Interviewer: The target is the bleomycin resistance protein from Pseudomonadota: MASILDTNHTSFTVSDLDRSIAFFQEVLGFEVTSKAPRAPEVIERVTGIKGARVMIAYVRGPGHSIELIEYSGPDDRTGVRPRACDTGFCHLAYDVTGLDELIEASAVHGVTAEGEIITVDQGPNAGARIVYLRDRDGITFELIEKPA

The starting nanobody, numbered sequentially along its chain, is: QVQLVESGGGSVQAGGSLRLSCAASGSTSRISLMGWFRQAPGKEREGVAALSTRTGKTYYADSVKGRFTVSLDNAKNTVYLQMNSLKPEDTALYYCAALVYERGAGGRSTRDLYWGQGTQVTVSA

This is the structural model for those sequences.
């Protein structure tokens, strides 16, 4: 019988691995559990991308691990920053405490709000404050501060 | 609106010190964080040091911890960056930045970074 057993990880391709690690570790408090390259032939076969070369880090947070991948090949790589309304967009959402402190610490790492901070008036998160923060690569974090 | 004016940049030899100042004017009561970013040629702008005006908490990039100190004079709305033990790698255009709280109608609020024009710091080997 086929079944899903668990969430293994969520992965993001990033432009600067050390910068992304610093944000997850220093602001979000995640633990770096590994940082290593992957064999080019393995990456090429799995992704179907000729010339792919990577450095991969894992950071462990609540729930599951985040995989961060920096490519150093192929040479024709581009950056994309889909908006929340663009097909394929995704974000991570975390329940947090100390939202104002997190916003300040995030800004020091260049991770800032593009929209408003709102207070939710209905639904399972009623009374919460919510903000979307985005990094330089367009990776988006939804931080949800529950009412006290 | 908030205006930020930096001063104190210049050239020094490796191992030297400089002190940067940034005076804020305008709607300064809405500033929650003041600090410094830098951009070296060919690199992205990066955070260097900052101080929360709400709590007094300080933030430092790992590359400057123990060498740089950020401080604030609330009466003058002025943030300072004391830079000691300077290295050639610290050469960059240094920008003052302020995170400004804005409150809109219906309980909406925003947080935006405001920037100064930058002051050059050059550290010779």
């Amino acid at each position: 019988m086929a079944s899903i057993l668990d969430t293994n990880h969520t992965s993001f391709t990033v432009s600067d691995l050390d910068r992304s690690i610093a944000f997850f570790q220093e602001v979000l408090g995640f633990e770096v559990t590994s940082k290593a390259p992957r064999a080019p032939e393995v990456i090429e076969r799995v992704t179907g991308i000729k010339g792919a070369r990577v450095m991969i880090a894992y950071v462990r947070g609540p729930g599951h691990s985040i995989e961060l991948i920096e490519y150093s090949g192929p040479d024709d790589r581009t950056g994309v920053r889909p908006r929340a309304c663009d097909t394929g967009f995704c974000h991570l959402a975390y329940d947090v405490t100390g939202l104002d402190e997190l916003i300040e610490a995030s800004a020091v790492h260049g991770v800032t709000a593009e929209g408003e901070i709102i207070t939710v008036d209905q639904g399972p998160n009623a009374g919460a404050r919510i903000v979307y923060l985005r990094d330089r690569d367009g990776i988006t974090f939804e931080l949800i501060e529950k009412p006290a | 609106q908030v205006q930020l004016v930096e001063s104190g940049g210049g050239s020094v030899q490796a191992g030297g010190s400089l002190r940067l100042s940034c005076a804020a004017s305008g709607s300064t009561s809405r500033i929650s964080l003041m600090g410094w970013f830098r951009q070296a040629p060919g690199k992205e702008r990066e955070g260097v040091a900052a101080l929360s005006t709400r709590t007094g908490k300080t933030y430092y990039a790992d590359s400057v911890k123990g060498r740089f100190t950020v401080s604030l004079d609330n009466a003058k709305n002025t943030v300072y960056l004391q830079m000691n033990s300077l290295k050639p790698e610290d050469t960059a255009l240094y920008y003052c930045a302020a995170l400004v709280y804005e409150r809109g109608a219906g309980g909406r609020s925003t947080r935006d970074l405001y920037w100064g024009q930058g002051t050059q710091v050059t550290v010779s080997a």

Designer: Every structure and every effect on binding here is a computed prediction, not a measurement.

Interviewer: What are T28V and G104L together likely to do to binding?

Designer: Likely diminish it greatly. Neither the binder's T28, in CDR1, nor its G104, in CDR3, has a steady target contact, yet the mutant can't be placed reliably on the target. The contacts don't explain why, and the starting design remains the running best.

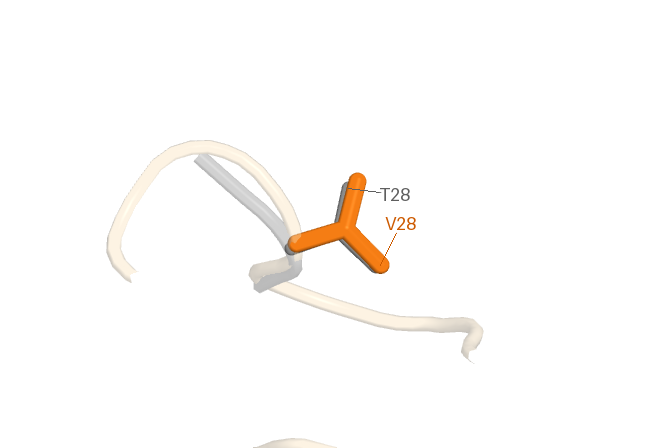
T28V laid onto the starting pose, with no target residue near enough to draw; close-ups show old side chains in gray, new ones in orange and target residues in blue. Only one of the repeated predictions is pictured each time, with dashes for its possible hydrogen bonds; the text counts only contacts that most of the models share.

Interviewer: Does binding survive A105G intact?

Designer: No, it's predicted to weaken. This CDR3 position makes no lasting target contact as alanine or glycine, but the binder's nearby R108 stops resting against target E116. Glycine may make the loop more flexible and unsettle its neighbors. The alanine stays.

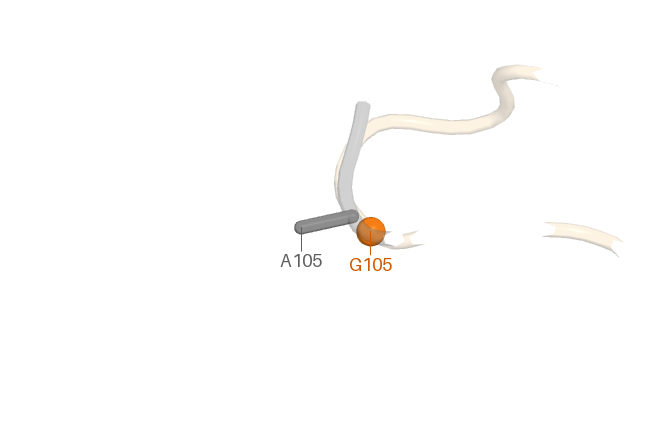
A105G, with no target residue near enough to draw.

Interviewer: In what direction, if any, would Y59H with R111F move binding?

Designer: Sharply upward, by prediction, and this mutant becomes the running best. In CDR2, H59 lies against target A105 and V108, just as tyrosine does. In CDR3, the old R111 forms a salt bridge with target D100 and touches I103 and I117, but sits near the target's positively charged R129. Phenylalanine gives up the salt bridge and fits against D100, I103 and I117. A neutral ring plausibly suits the isoleucines and removes the repulsion, though this mutant alone can't separate the two replacements.

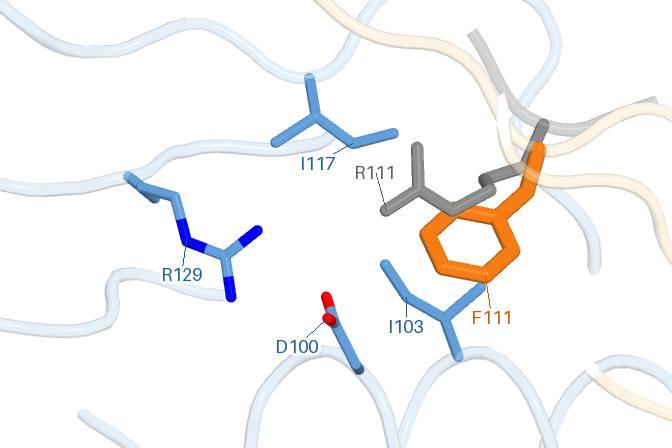
R111F with target D100, I103, I117 and R129.

Interviewer: Would T53K with Y101S tighten or loosen the grip?

Designer: Neither, likely. These binder positions, in CDR2 and CDR3, have no steady target contact before or after. The salt bridge from binder K57 to target E101 disappears at no clear cost, suggesting it contributes little. Neither replacement is kept.

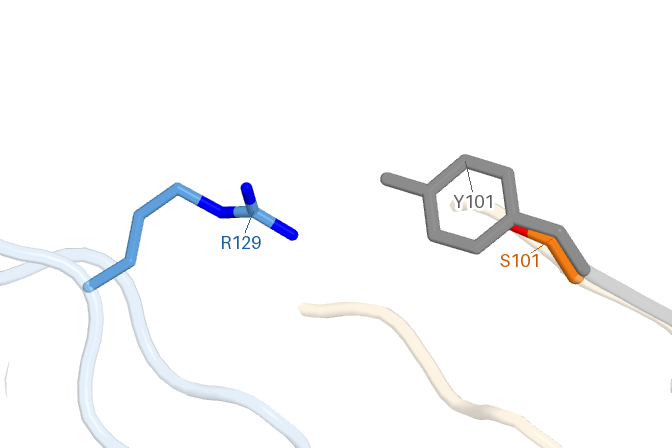
Y101S with target R129.

Interviewer: What should we expect from R108V with F111D?

Designer: Much weaker predicted binding, with no dependable bound arrangement, so both are discarded. Valine can't reproduce the salt bridge from binder R108 to target E116. Aspartate at 111 removes the ring from the target's isoleucines and would put a negative charge beside its D100. Either change could be responsible.

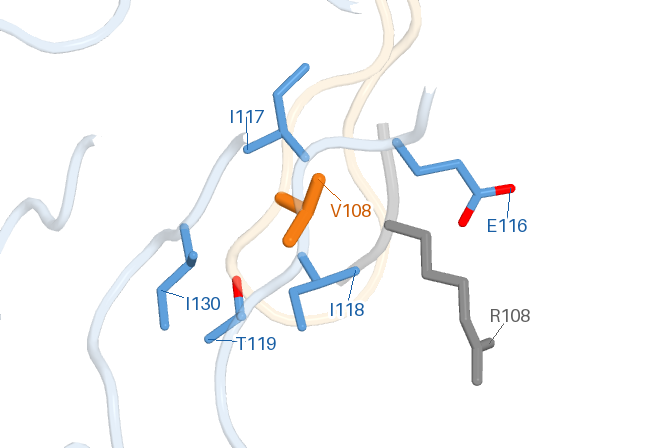
R108V laid onto the earlier pose, with target E116, I117, I118 and T119.

Interviewer: Does binding come through H59Y intact?

Designer: Yes, the prediction is about the same. Both rings lean on A105 and V108 of the target's helix, and the running best keeps H59. Since this mutant differs from the start only by R111F, it points to that replacement as the source of the earlier gain.

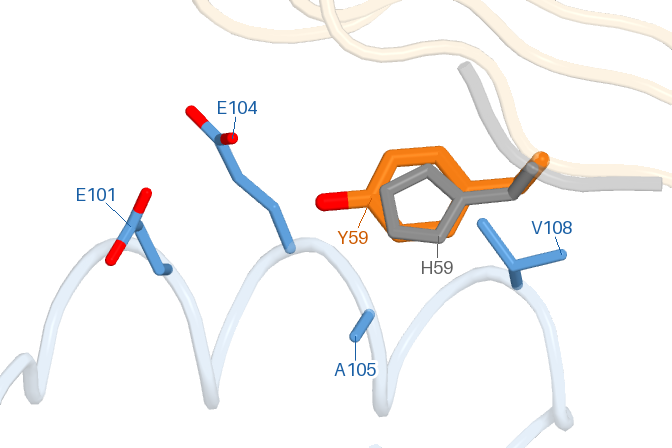
H59Y with target E101, E104, A105 and V108.

Interviewer: Which way, if any, would S52L move binding?

Designer: Steeply downward, as modelled. S52 in CDR2 hydrogen-bonds to target E104, whereas leucine can only press against it. Binder S32 gains contact with E104, but L33 loses it, K57 loses its salt bridge to target E101, and H59 leaves target A105. A bulkier, nonpolar group seems to disturb the fit along this helix. Serine stays.

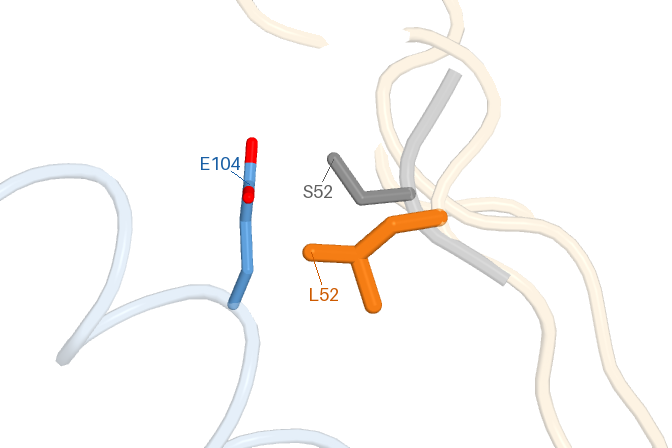
S52L with target E104.

Interviewer: Would F111Y tighten or loosen the grip?

Designer: It's predicted to tighten it, giving a new running best. Tyrosine keeps the ring's contacts with target D100, I103 and I117 and adds a hydrogen bond to D100. That appears to serve both parts of the patch, with a ring for the isoleucines and a hydroxyl for the carboxylate. The gain comes despite binder K57 losing its salt bridge to target E101.

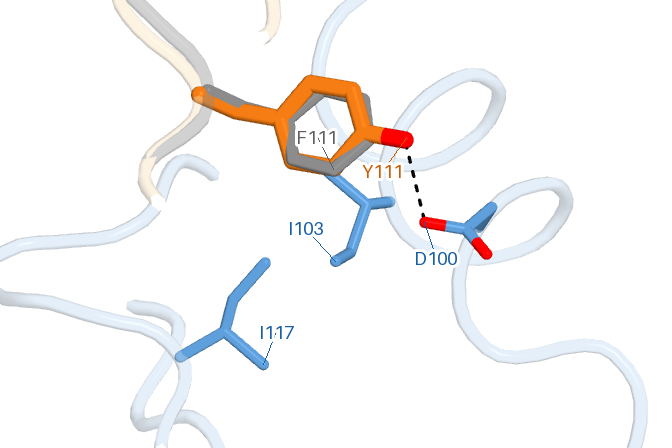
F111Y with target D100, I103 and I117.

Interviewer: What's L33Y likely to do to binding?

Designer: Likely reduce it severely. L33 in CDR1 sits against target E104, and with tyrosine there, no convincing complex emerges. The larger, rigid ring may not fit beside the helix. Leucine is retained.

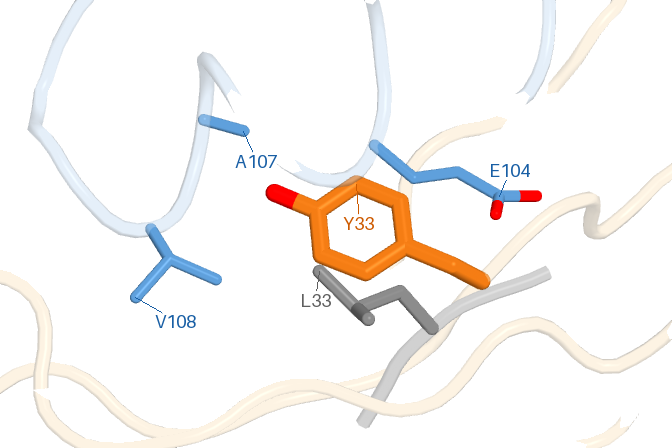
L33Y with target E104, A107 and V108.

Interviewer: Does binding survive Y111I intact?

Designer: No, it's expected to weaken a great deal. Isoleucine still reaches target I103 and I117 but loses both the hydrogen bond and the packing with D100. The binder's Y101 takes up those interactions without rescuing the result. Hydrophobicity alone seems insufficient at 111, so tyrosine stays.

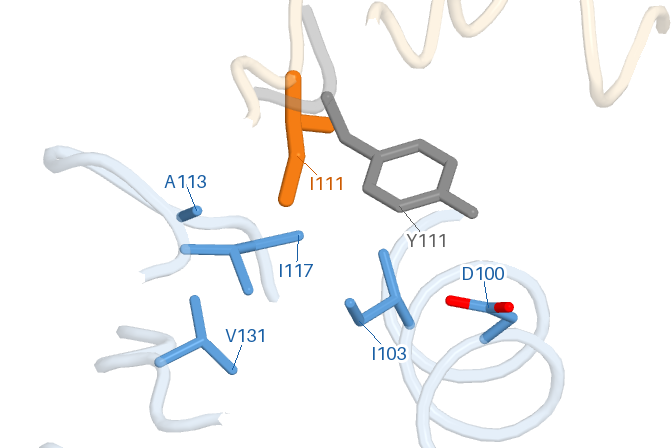
Y111I with target D100, I103, A113, I117 and V131.

Interviewer: In what direction, if any, would R30S with G104K move binding?

Designer: Upward in the prediction, and both join the running best. Position 30 in CDR1 has no steady target contact either way. K104 just grazes target E116, where glycine has no lasting contact, and binder G107 gains a backbone-to-backbone hydrogen bond with target T119. CDR3 may settle better along that strand, but neither replacement can be credited alone.

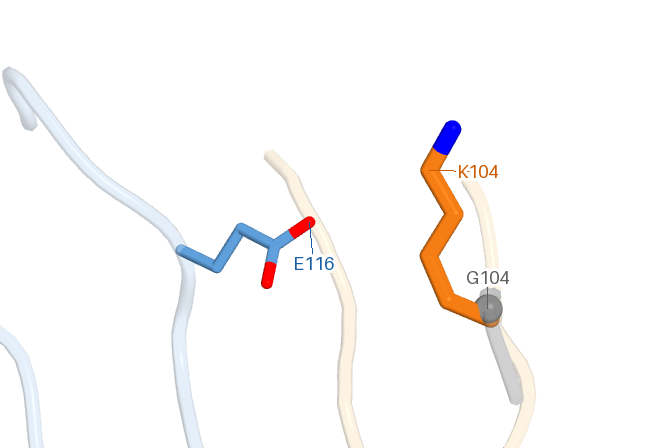
G104K with target E116.

Interviewer: Would Y111N make the hold tighter or looser?

Designer: Far looser, as computed. Asparagine keeps contact with target I103 but loses D100 and I117, and a hydrogen bond from binder S32 to target E104 also goes. Although polar, asparagine is probably too short to span the patch. The running best is unchanged.

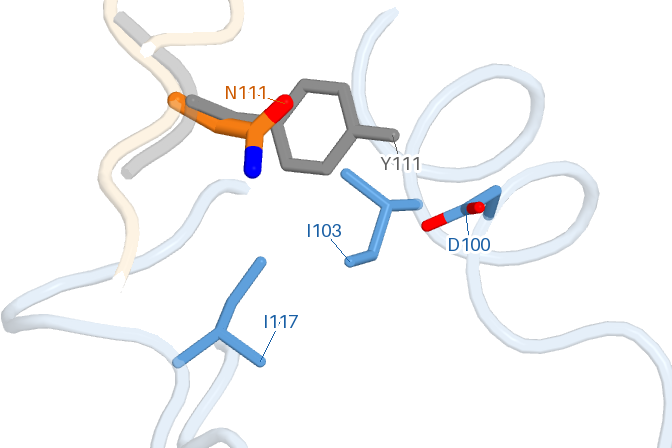
Y111N with target D100, I103 and I117.

Interviewer: What's the likely effect of L33F with A50P?

Designer: A large predicted loss of binding, with no trustworthy pose, so neither is kept. Binder L33 rests on target E104, while A50 in CDR2 only brushes target V108. Phenylalanine may crowd the helix, as suspected for tyrosine, and proline could distort the binder's backbone. Their effects can't be separated here.

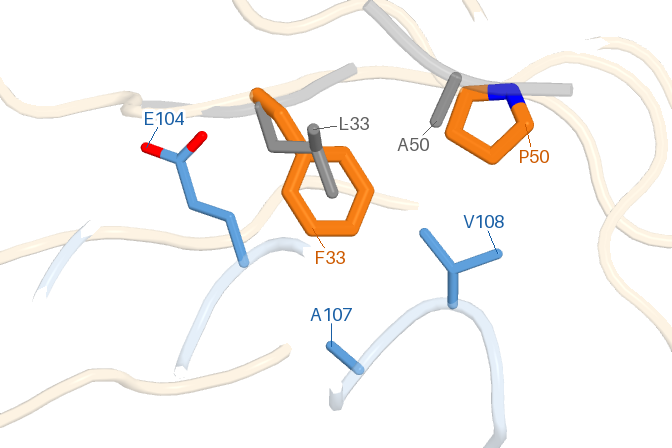
L33F and A50P with target E104, A107 and V108.

Interviewer: Does binding hold up under T110D with Y111N?

Designer: No, it's predicted to fall sharply, and the binder's placement becomes uncertain. Y111N is already costly alone. T110 in CDR3 lies against target E116, so aspartate there may add repulsion between negative charges. Both are set aside.

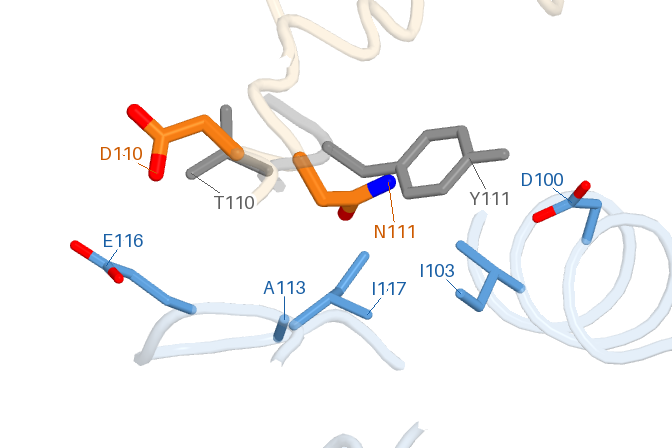
T110D and Y111N with target D100, I103, E116 and I117.

Interviewer: Where, if anywhere, would S109R with Y111R take binding?

Designer: Far downward, by prediction, with no reliable complex, so neither is adopted. Binder S109 makes a backbone hydrogen bond with target I117, which a bulky arginine might disturb. Y111R removes the ring and would return a positive charge near target R129. The starting design does find a pose with R111, so that residue alone may not explain the result.

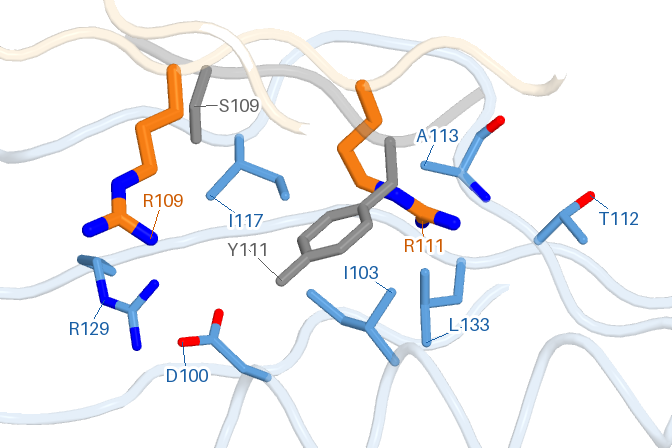
S109R and Y111R with target D100, I103, I117 and R129.

Interviewer: Which design comes out best overall?

Designer: The one carrying R30S, Y59H, G104K and R111Y relative to the start. Its predicted binding is far better, and its interface is modelled with confidence: QVQLVESGGGSVQAGGSLRLSCAASGSTSSISLMGWFRQAPGKEREGVAALSTRTGKTHYADSVKGRFTVSLDNAKNTVYLQMNSLKPEDTALYYCAALVYERKAGGRSTYDLYWGQGTQVTVSA

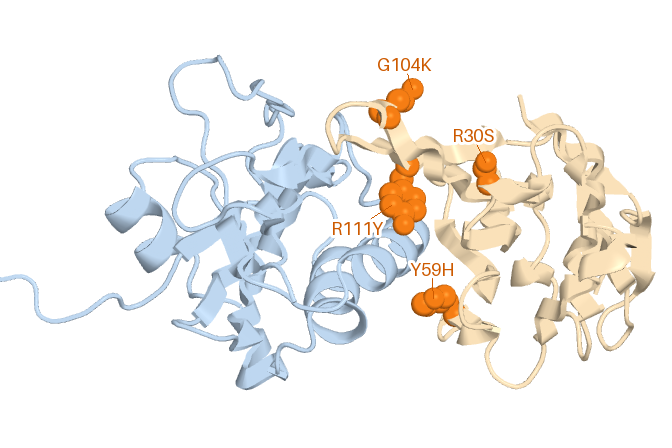
The whole final complex, with the target in pale blue, the binder in pale orange and side chains that differ from the start as orange spheres.

Interviewer: What does this target want from a binder?

Designer: Most clearly, the predictions favor an aromatic ring at binder position 111, covering target I103 and I117. Tyrosine does best of those tried, probably because it also hydrogen-bonds to D100. Arginine, isoleucine and asparagine all fare much worse.

Around target E104, they favor a small hydrogen-bonding serine at binder position 52 and leucine at 33, with S32 supplying another hydrogen bond. Further along that helix, either histidine or tyrosine at 59 serves against target A105 and V108.

In CDR3, the favored design pairs the backbones of G107 and S109 with target T119 and I117, while R108 and T110 meet target E116. Binder L99 and framework F37 also touch the helix, and framework E44 forms salt bridges with target R19 and R136, though no mutant isolates any of these positions.

The predictions argue against extra bulk at binder positions 33 and 52 and against glycine at 105. Less certainly, since those replacements come in pairs, they also disfavor acidic side chains facing target D100 or E116.